Antibody Fv variants against a Streptomyces AIG2-like protein

The surface covered by this antibody Fv was a patchwork of helices and loops, with exposed hydrophobic side chains set among acidic residues and arginines. It belonged to a gamma-glutamylcyclotransferase AIG2-like domain-containing protein from Streptomyces. None of these variants was made or assayed; the structures and binding effects are all predictions.

Target sequence: MIAPDPPPAAHLPFFVYGTLRPGEPNHGLFLRGRTAREEPGRLPDAVLYDGPGYPYAVEAPGGQVRGELVGALPEAYEDLLADLDRLEEYAPGDPRNLYERVVRDVVRADGSAVRAWVYLAAPRVADRLRASGTPLDGGDWLARR

Starting Fv: VH: QVQLQESGPGLVKPSETLSLTCTVSGFSIKFYSIHWVRQAPGKGLEWLGVINPSGTPYYNTPFTSRLTISVDTSKNQFSLKLSSVTAADTAVYYCARGGKHYIDHWGQGTLVTVSS VL: EIVLTQSPDFQSVTPKEKVTITCRASQSLILPLHWYQQKPDQSPKLLIKHVENLESGIPSRFSGSGSGTDFTLTINSLEAEDAATYYCQQKEYNYVTFGQGTKLEIK

Folding the sequences together gives this model.
């Protein structure tokens, strides 16, 4: 029996691992004034590639990607979701997507897990990255400098 | 609808500063970079630089000492200044909108001739 | 830094021919490569994005393919209006590179 789809409407935090992280170009543009909390998180079973210029999280057993869990203010959630989809050029069901917006478990510093929105490399992009790229050591975009 | 419009003097004397403005409409500059690209008569496209939504410019290496790209967000206007011009800087100058990976909309271009 | 080298530089073509233009990158491109068309006295126009995805309004006679270092643009049945210069483009971080261009003229 196939489980039903999760209910829509739940405000999920966003797991950010690249240009939206503190000190990166898009943090101030998109997140300032719109968030209730930001805390460290880790996405298990993924590795990070440099695209170049933009990171891609790609599913990989045993890997880990470092980032932050960002909880939007309730009144900002829908606008922030729309703005992030635009930033990532994501549209539901579009075969041209570079990222897919999915729900994944993200691990907090205390070891607890949280369901969060994650922009993962779309399957076609992930296949290209696996074939030709080298994952960033430590799965941490900020450590690349 | 997305529009980009270059403007500025069509004639500039050698050793002076070439100064162009790009006025944009139909999109939020928060989401897009603005690139400057030029094309000498009969030649290919030469990328000059970009200014990101953060206001941070990046320049093609040969131009780093002469080129300034800036933005006035209150007017939706971007500026290009190229100092110490020579005849080699004669070209059609384009401003163009860029997303994460590619340039998707171009201005009509403006010819700048460097001549005494 | 990545250099894009197109071939040929120039080609005289006959309507209805199949035309292939190549773009070779100096190192493997992990992310997609893009193509632009510039008709005489016009601005460049985005033609194909992400190697193979036609931009809206582009005729289906155009196609793109490739991976790694070798990419191709194909016009399966050339029309007179396709006489133009074609450029490939990639973006590494904030820096953009264009190929030198391939000019197609009608015989």
């Amino acid at each position: 029996m196939i489980a039903p789809d999760p209910p829509p409407a739940a405000h999920l935090p966003f797991f950010v691992y690249g240009t939206l992280r503190p000190g990166e170009p898009n943090h101030g543009l998109f997140l300032r004034g719109r968030t209730a909390r930001e805390e460290p998180g880790r996405l298990p079973d993924a590795v990070l590639y440099d695209g170049p210029g933009y990171p891609y999280a790609v599913e990989a057993p045993g890997g880990q990607v470092r980032g932050e869990l960002v909880g939007a203010l309730p009144e900002a959630y829908e606008d922030l979701l729309a703005d992030l989809d635009r930033l990532e050029e994501y549209a539901p069901g579009d075969p041209r997507n570079l990222y897919e917006r999915v729900v994944r478990d993200v691990v907090r510093a205390d070891g607890s897990a949280v369901r969060a929105w994650v922009y993962l490399a779309a399957p076609r992009v992930a296949d290209r990255l696996r074939a030709s790229g080298t994952p960033l050591d430590g799965g941490d975009w900020l450590a690349r400098r | 609808q997305v529009q980009l419009q270059e403007s500025g003097p069509g004639l500039v004397k050698p050793s002076e500063t070439l100064s162009l403005t790009c006025t944009v409409s139909g999109f939020s500059i928060k989401f897009y970079s603005i690139h400057w690209v030029r094309q000498a008569p009969g030649k290919g496209l030469e990328w000059l630089g970009v200014i990101n939504p953060s206001g941070t410019p990046y320049y093609n290496t040969p131009f780093t000492s002469r080129l300034t790209i800036s933005v006035d967000t209150s007017k939706n206007q971007f500026s290009l200044k190229l100092s110490s011009v020579t005849a080699a800087d004669t070209a059609v100058y384009y401003c163009a909108r860029g997303g994460k990976h590619y340039i998707d909309h171009w201005g009509q271009g403006t010819l700048v001739t460097v001549s005494s | 830094e990545i250099v894009l080298t197109q071939s040929p530089d120039f080609q005289s073509v006959t309507p209805k021919e199949k035309v292939t233009i190549t773009c070779r990158a100096s190192q493997s491109l992990i992310l997609p490569l893009h193509w632009y068309q510039q008709k005489p006295d016009q601005s460049p126009k985005l033609l194909i994005k992400h190697v193979e995805n036609l931009e809206s309004g582009i005729p289906s006679r155009f196609s793109g393919s490739g991976s790694g270092t070798d990419f191709t643009l194909t016009i399966n049945s050339l029309e007179a209006e396709d006489a133009a210069t074609y450029y490939c483009q990639q973006k590494e971080y904030n820096y953009v590179t264009f190929g030198q261009g391939t000019k197609l003229e009608i015989k």

Numbering runs sequentially along each chain and follows no antibody scheme. Binder residues are marked VH or VL, and unmarked residues are the target's.

Step 1, I to E at VL position 30, scored far below the starting design. This CDR-L1 isoleucine had rested against L129 and S132, and with glutamate the complex could not be modelled reliably. Putting a charge beside a leucine was a plausible cause. The starting design remained the current lead.

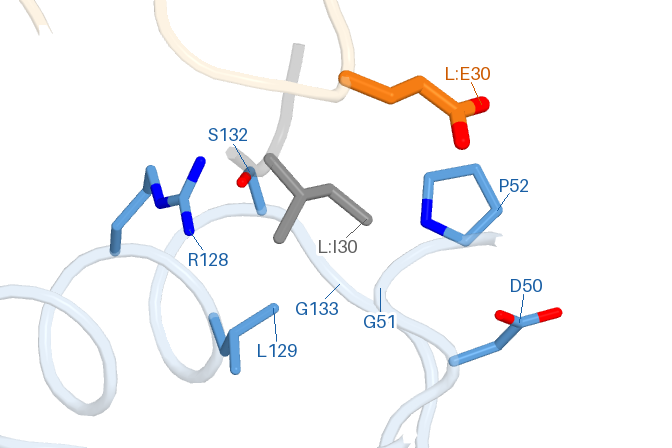
I to E at VL position 30 near L129 and S132, with the old side chain gray, the new one orange and target residues blue. Here and below, any dashes link polar atoms that lie close in one sampled model; the text counts only contacts that most of the models share.

In step 2, P to N at VL position 32, predicted affinity increased greatly. The CDR-L1 proline had made no consistent contact, and asparagine only grazed G51 and P52. Meanwhile VH K100 lost its hydrogen bond to Y99, VL I30 left S132, and VL L31 left Y56. These contacts did not explain the gain, though removing proline's backbone constraint may have let the loop settle differently. The variant became the current lead.

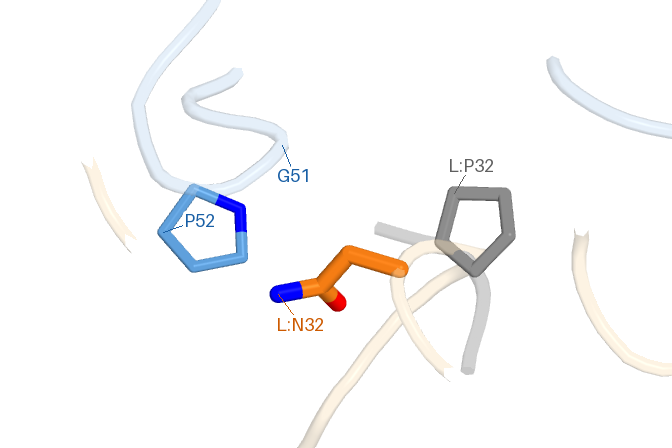
P to N at VL position 32 beside G51 and P52, with the old binder overlaid on the new pose.

Step 3 changed Y to D at VL position 93 and scored about level with the current lead. The CDR-L3 tyrosine had lain against G53 and W141, whereas aspartate just brushed G53. The ring's packing apparently counted for little, but tyrosine stayed.

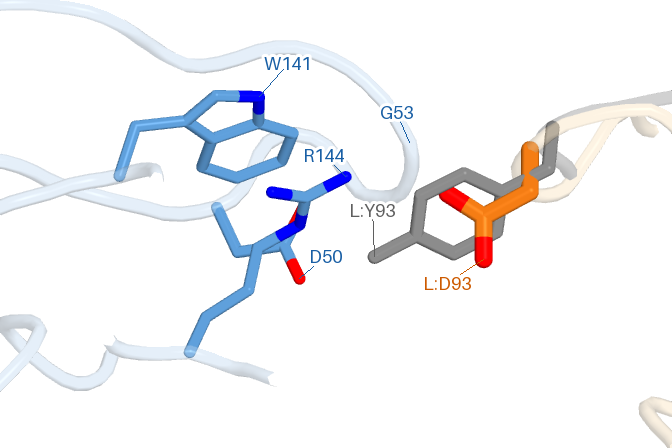
Y to D at VL position 93, with D50, G53, W141 and R144.

Step 4, K to W at VH position 30, was far inferior by the score and was dropped. In this pose, either side chain at this CDR-H1 site only skimmed L29. The losses appeared on the other chain, where hydrogen bonds from VL N53 to R124 and from the VL G66 backbone to R128 disappeared. The bulky indole may have shifted how the whole Fv sat.

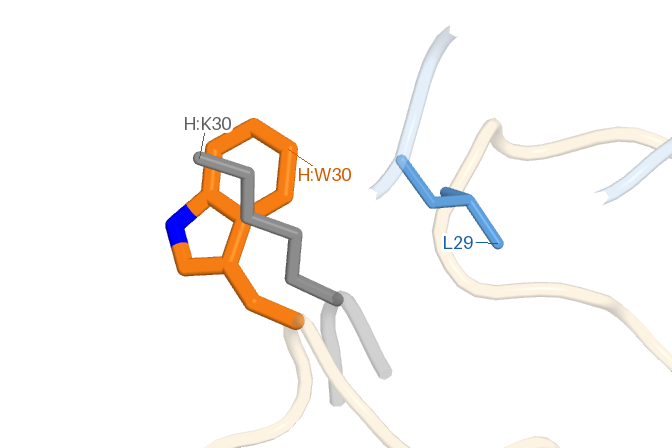
K to W at VH position 30, next to L29.

With Y to T at VL position 93 in step 5, predicted affinity was essentially unchanged. Like aspartate, threonine gave up W141 and scarcely reached G53, again suggesting a tolerant site. The current lead stood.

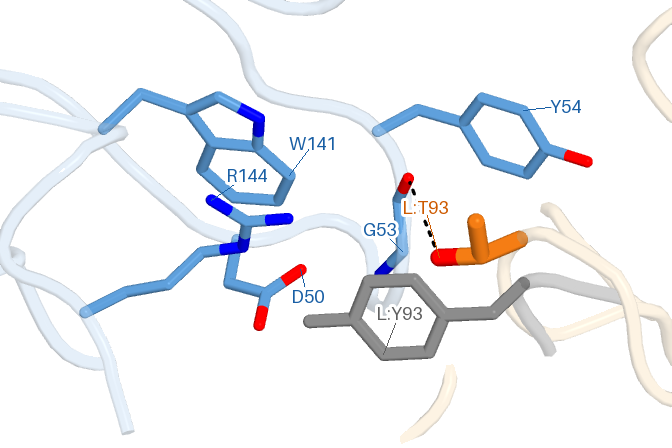
Y to T at VL position 93, with D50, G53, Y54 and W141.

Step 6, N to D at VL position 53, scored above the current lead and was carried forward. This CDR-L2 residue still leaned on R96, but its hydrogen bond to R124 became a salt bridge. Aspartate has nearly the shape of asparagine and adds a negative charge, which likely suited a spot between arginines. VL I30 also gained packing and a backbone hydrogen bond with R128, while VL E52 lost its salt bridge to R128 and VH Y102 its hydrogen bond to E89.

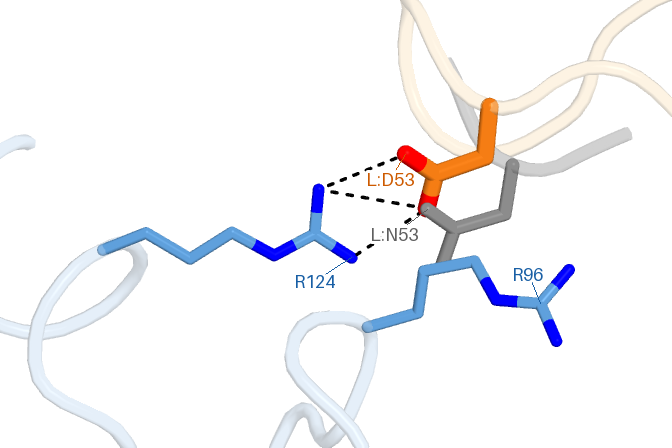
N to D at VL position 53, with R96 and R124.

Step 7, S to D at VH position 28, made no real difference to the score and was not kept. Serine at this CDR-H1 site had no lasting contact, and aspartate came only to the edge of R86. The charges were complementary, but no salt bridge formed.

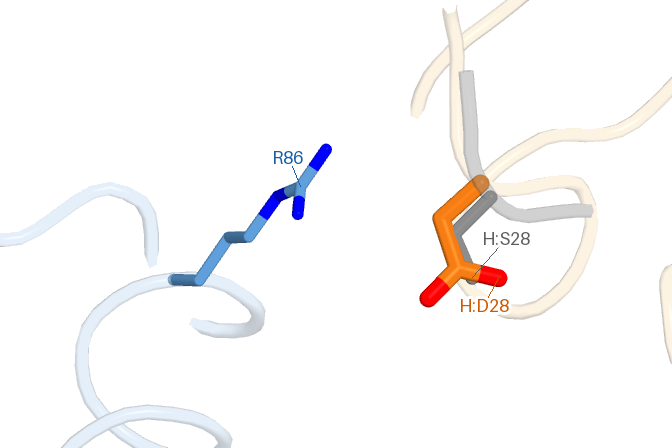
S to D at VH position 28, near R86.

Step 8 repeated Y to D at VL position 93 on the newer lead, and the two scored about alike. Here tyrosine had been hydrogen bonded to D50. Aspartate lost that bond but held on to G53, and VL L31 picked up contact with R124, perhaps an even trade. Tyrosine was retained.

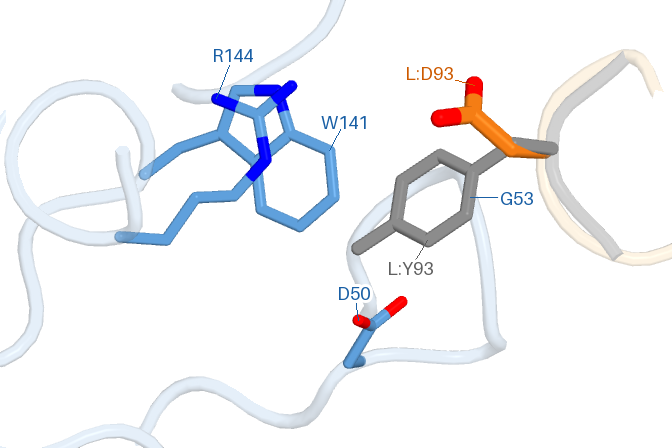
Y to D at VL position 93, shown among D50, G53, W141 and R144.

Predicted affinity increased in step 9, I to W at VH position 29. Neither residue made steady contact with the target, yet across the interface VL L31 settled against R124 and VL E52 regained its salt bridge to R128. The effect was presumably indirect, with the larger side chain reshaping CDR-H1 or tilting the Fv. This variant took over as the current lead.

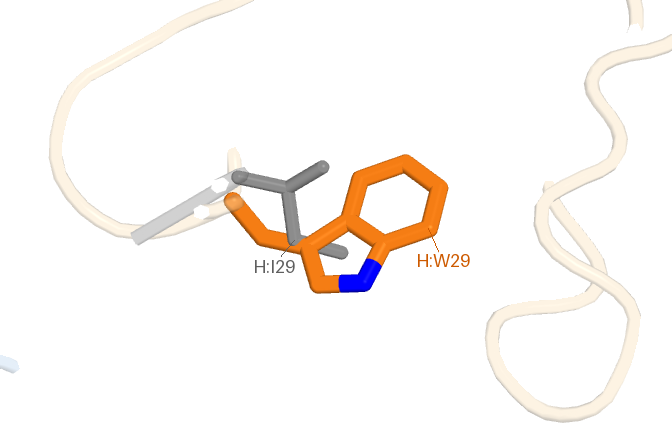
I to W at VH position 29, with no target residue near enough to draw.

Step 10 combined Y to L at VH position 32 with K to F at VH position 100, and was inferior by the score. In CDR-H1, leucine lost tyrosine's faint contact with R86. In CDR-H3, lysine had lain along Y54 and paired with E88, whereas phenylalanine turned to N26 and L87. VL L29 gained contact with P52, and VL Y93 lost its bond to D50. The missing salt bridge was a reasonable suspect, but neither substitution was tried alone, and both were discarded.

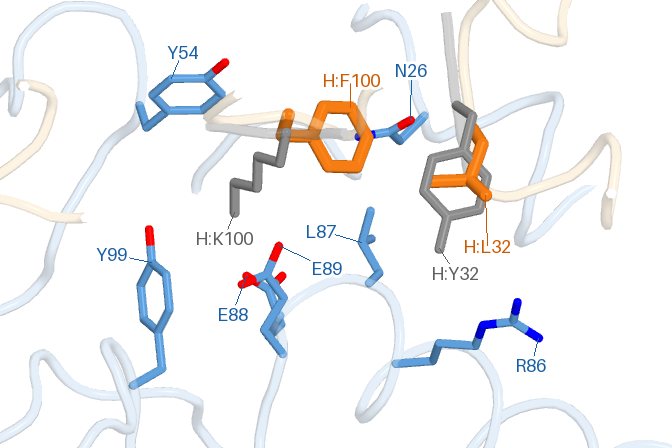
Y to L at VH position 32 and K to F at VH position 100, with N26, Y54, R86, L87 and E88.

Step 11, F to V at VH position 31 plus Y to H at VL position 93, scored far below the current lead and was set aside. The CDR-H1 phenylalanine had spanned F30, D83, R86 and L87, while valine reached only F30. Histidine kept G53 but lost the bond to D50. VH K30 also came away from F30, and VL E52 from R128. Earlier tolerance at VL position 93 cast suspicion on the lost phenyl ring, although histidine was never tested separately.

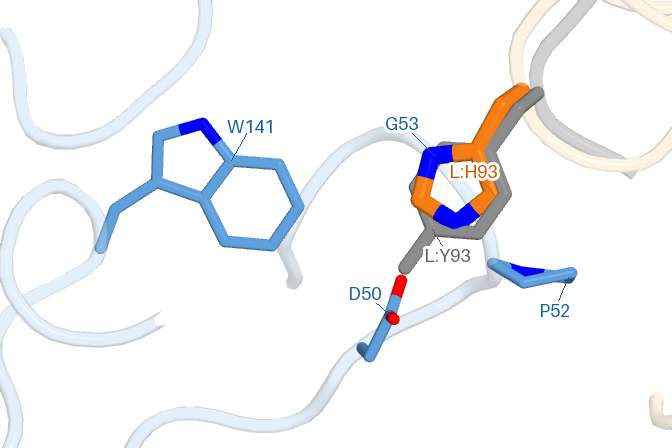
Y to H at VL position 93, with D50, P52, G53 and W141.

Step 12 paired H to G at VH position 101 with H to E at VL position 50, and predicted affinity decreased. The CDR-H3 histidine had hydrogen bonded to Y54 and nestled against Y54 and L98, all of which glycine lost. The CDR-L2 glutamate still touched L98. VH K100, VH Y102 and VL Y93 gained contacts, while VL I30 lost its bond to R128 and VL L31 left R124. Emptying the space beside Y54 may have hurt, but the two effects could not be separated. Neither substitution was kept.

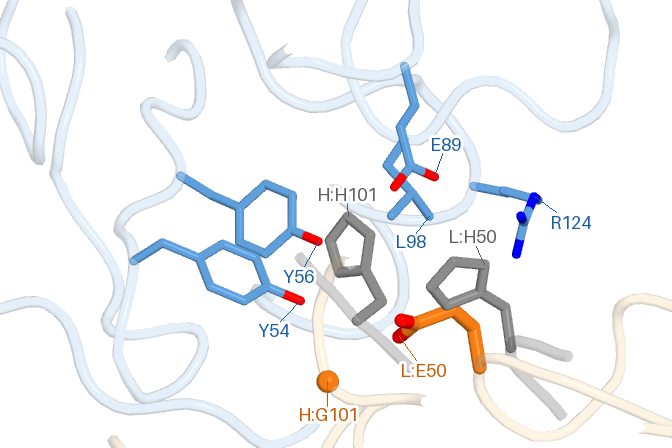
H to G at VH position 101 and H to E at VL position 50, with Y54, E89, L98 and R124.

Step 13 joined S to D at VH position 28 with H to T at VH position 101, and was superior by the score. Aspartate again hardly met R86. Threonine fitted against P52 and Y54, giving up L98 and the Y54 hydrogen bond. Next door, VH K100 gained a hydrogen bond to the L87 backbone and packing with E88 and E89. Since aspartate alone had been neutral on an earlier lead, threonine was the likelier contributor, perhaps by giving the lysine room. Both substitutions entered the current lead.

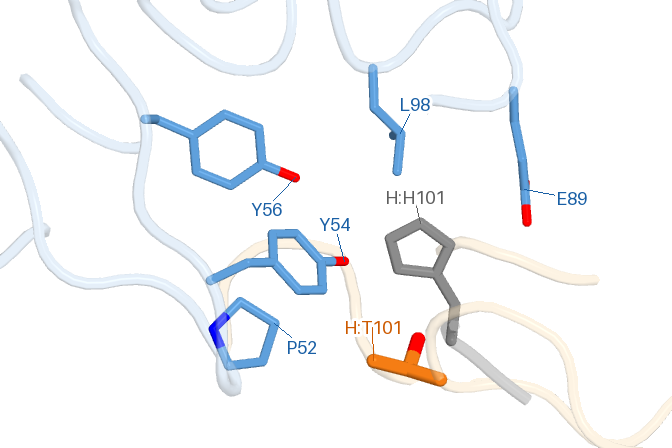
H to T at VH position 101, with P52, Y54, E89 and L98.

In step 14, D to W at VH position 28 left the score about where it was. Tryptophan found no stable partner, so the glancing contact with R86 seemed dispensable. Aspartate remained.

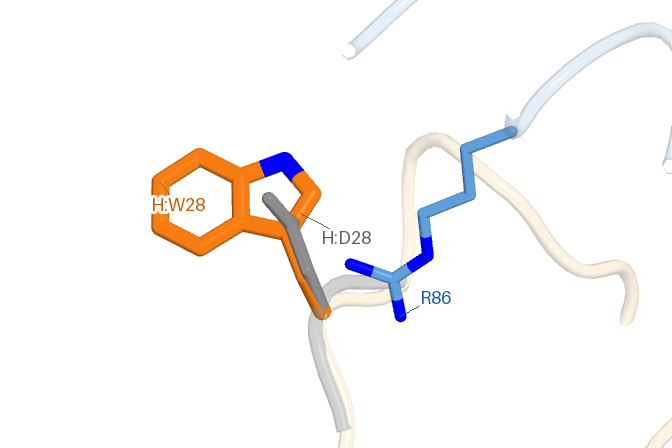
D to W at VH position 28, near R86.

Step 15, T to L at VH position 101, scored below the current lead. Leucine left P52 and Y54 for a marginal touch on L98, and VH K100 lost the contacts it had gained in step 13. The longer side chain probably fitted this space poorly and displaced its neighbor.

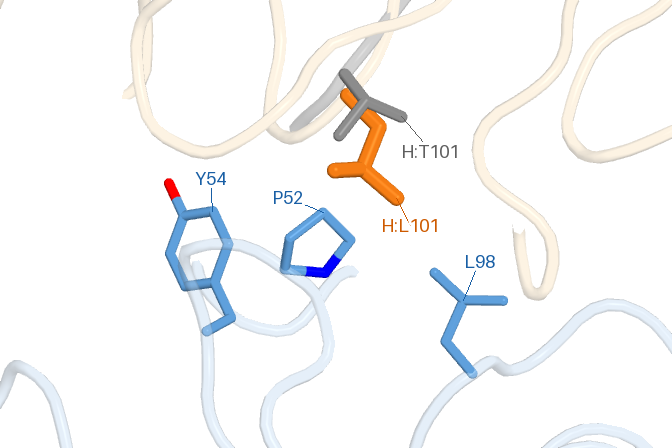
T to L at VH position 101, with P52, Y54 and L98.

The best design overall came from step 13 and scored far above the start. It carried VH D28, VH W29, VH T101, VL N32 and VL D53, and its interface was modelled with confidence.

Final Fv: VH: QVQLQESGPGLVKPSETLSLTCTVSGFDWKFYSIHWVRQAPGKGLEWLGVINPSGTPYYNTPFTSRLTISVDTSKNQFSLKLSSVTAADTAVYYCARGGKTYIDHWGQGTLVTVSS VL: EIVLTQSPDFQSVTPKEKVTITCRASQSLILNLHWYQQKPDQSPKLLIKHVEDLESGIPSRFSGSGSGTDFTLTINSLEAEDAATYYCQQKEYNYVTFGQGTKLEIK

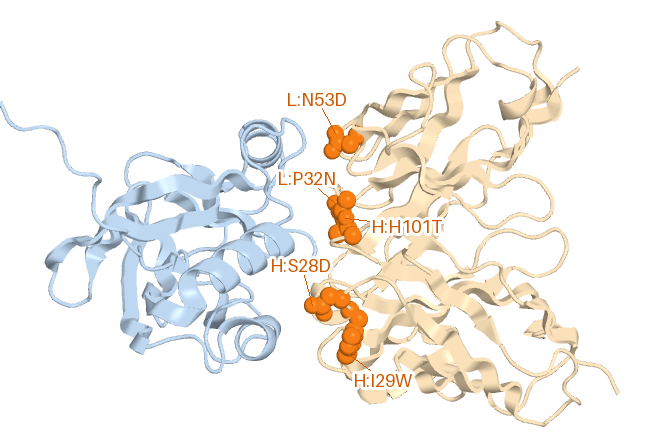
The whole final complex, with the target pale blue, the binder pale orange and side chains that differ from the start as orange spheres.

For this target, the predictions favored an aromatic ring at VH position 31 over the helical patch of F30, D83, R86 and L87, beside a lysine at VH position 30 that paired with D83 in the final model. In CDR-H3 they favored lysine at VH position 100 facing E88, and a compact threonine at VH position 101 against P52 and Y54. The evidence for VH positions 31 and 100 came only from paired substitutions. On VL, they favored hydrophobic residues at positions 30 and 31 along the helix from R124 to L129, and acidic residues at positions 52 and 53 to meet its arginines. VL N32 and VH W29 raised predicted affinity with little or no direct contact, while VH position 28 and VL position 93 tolerated each single substitution tried. The predictions argued against glutamate at VL position 30, proline at VL position 32, tryptophan at VH position 30, and leucine, or less certainly glycine, at VH position 101.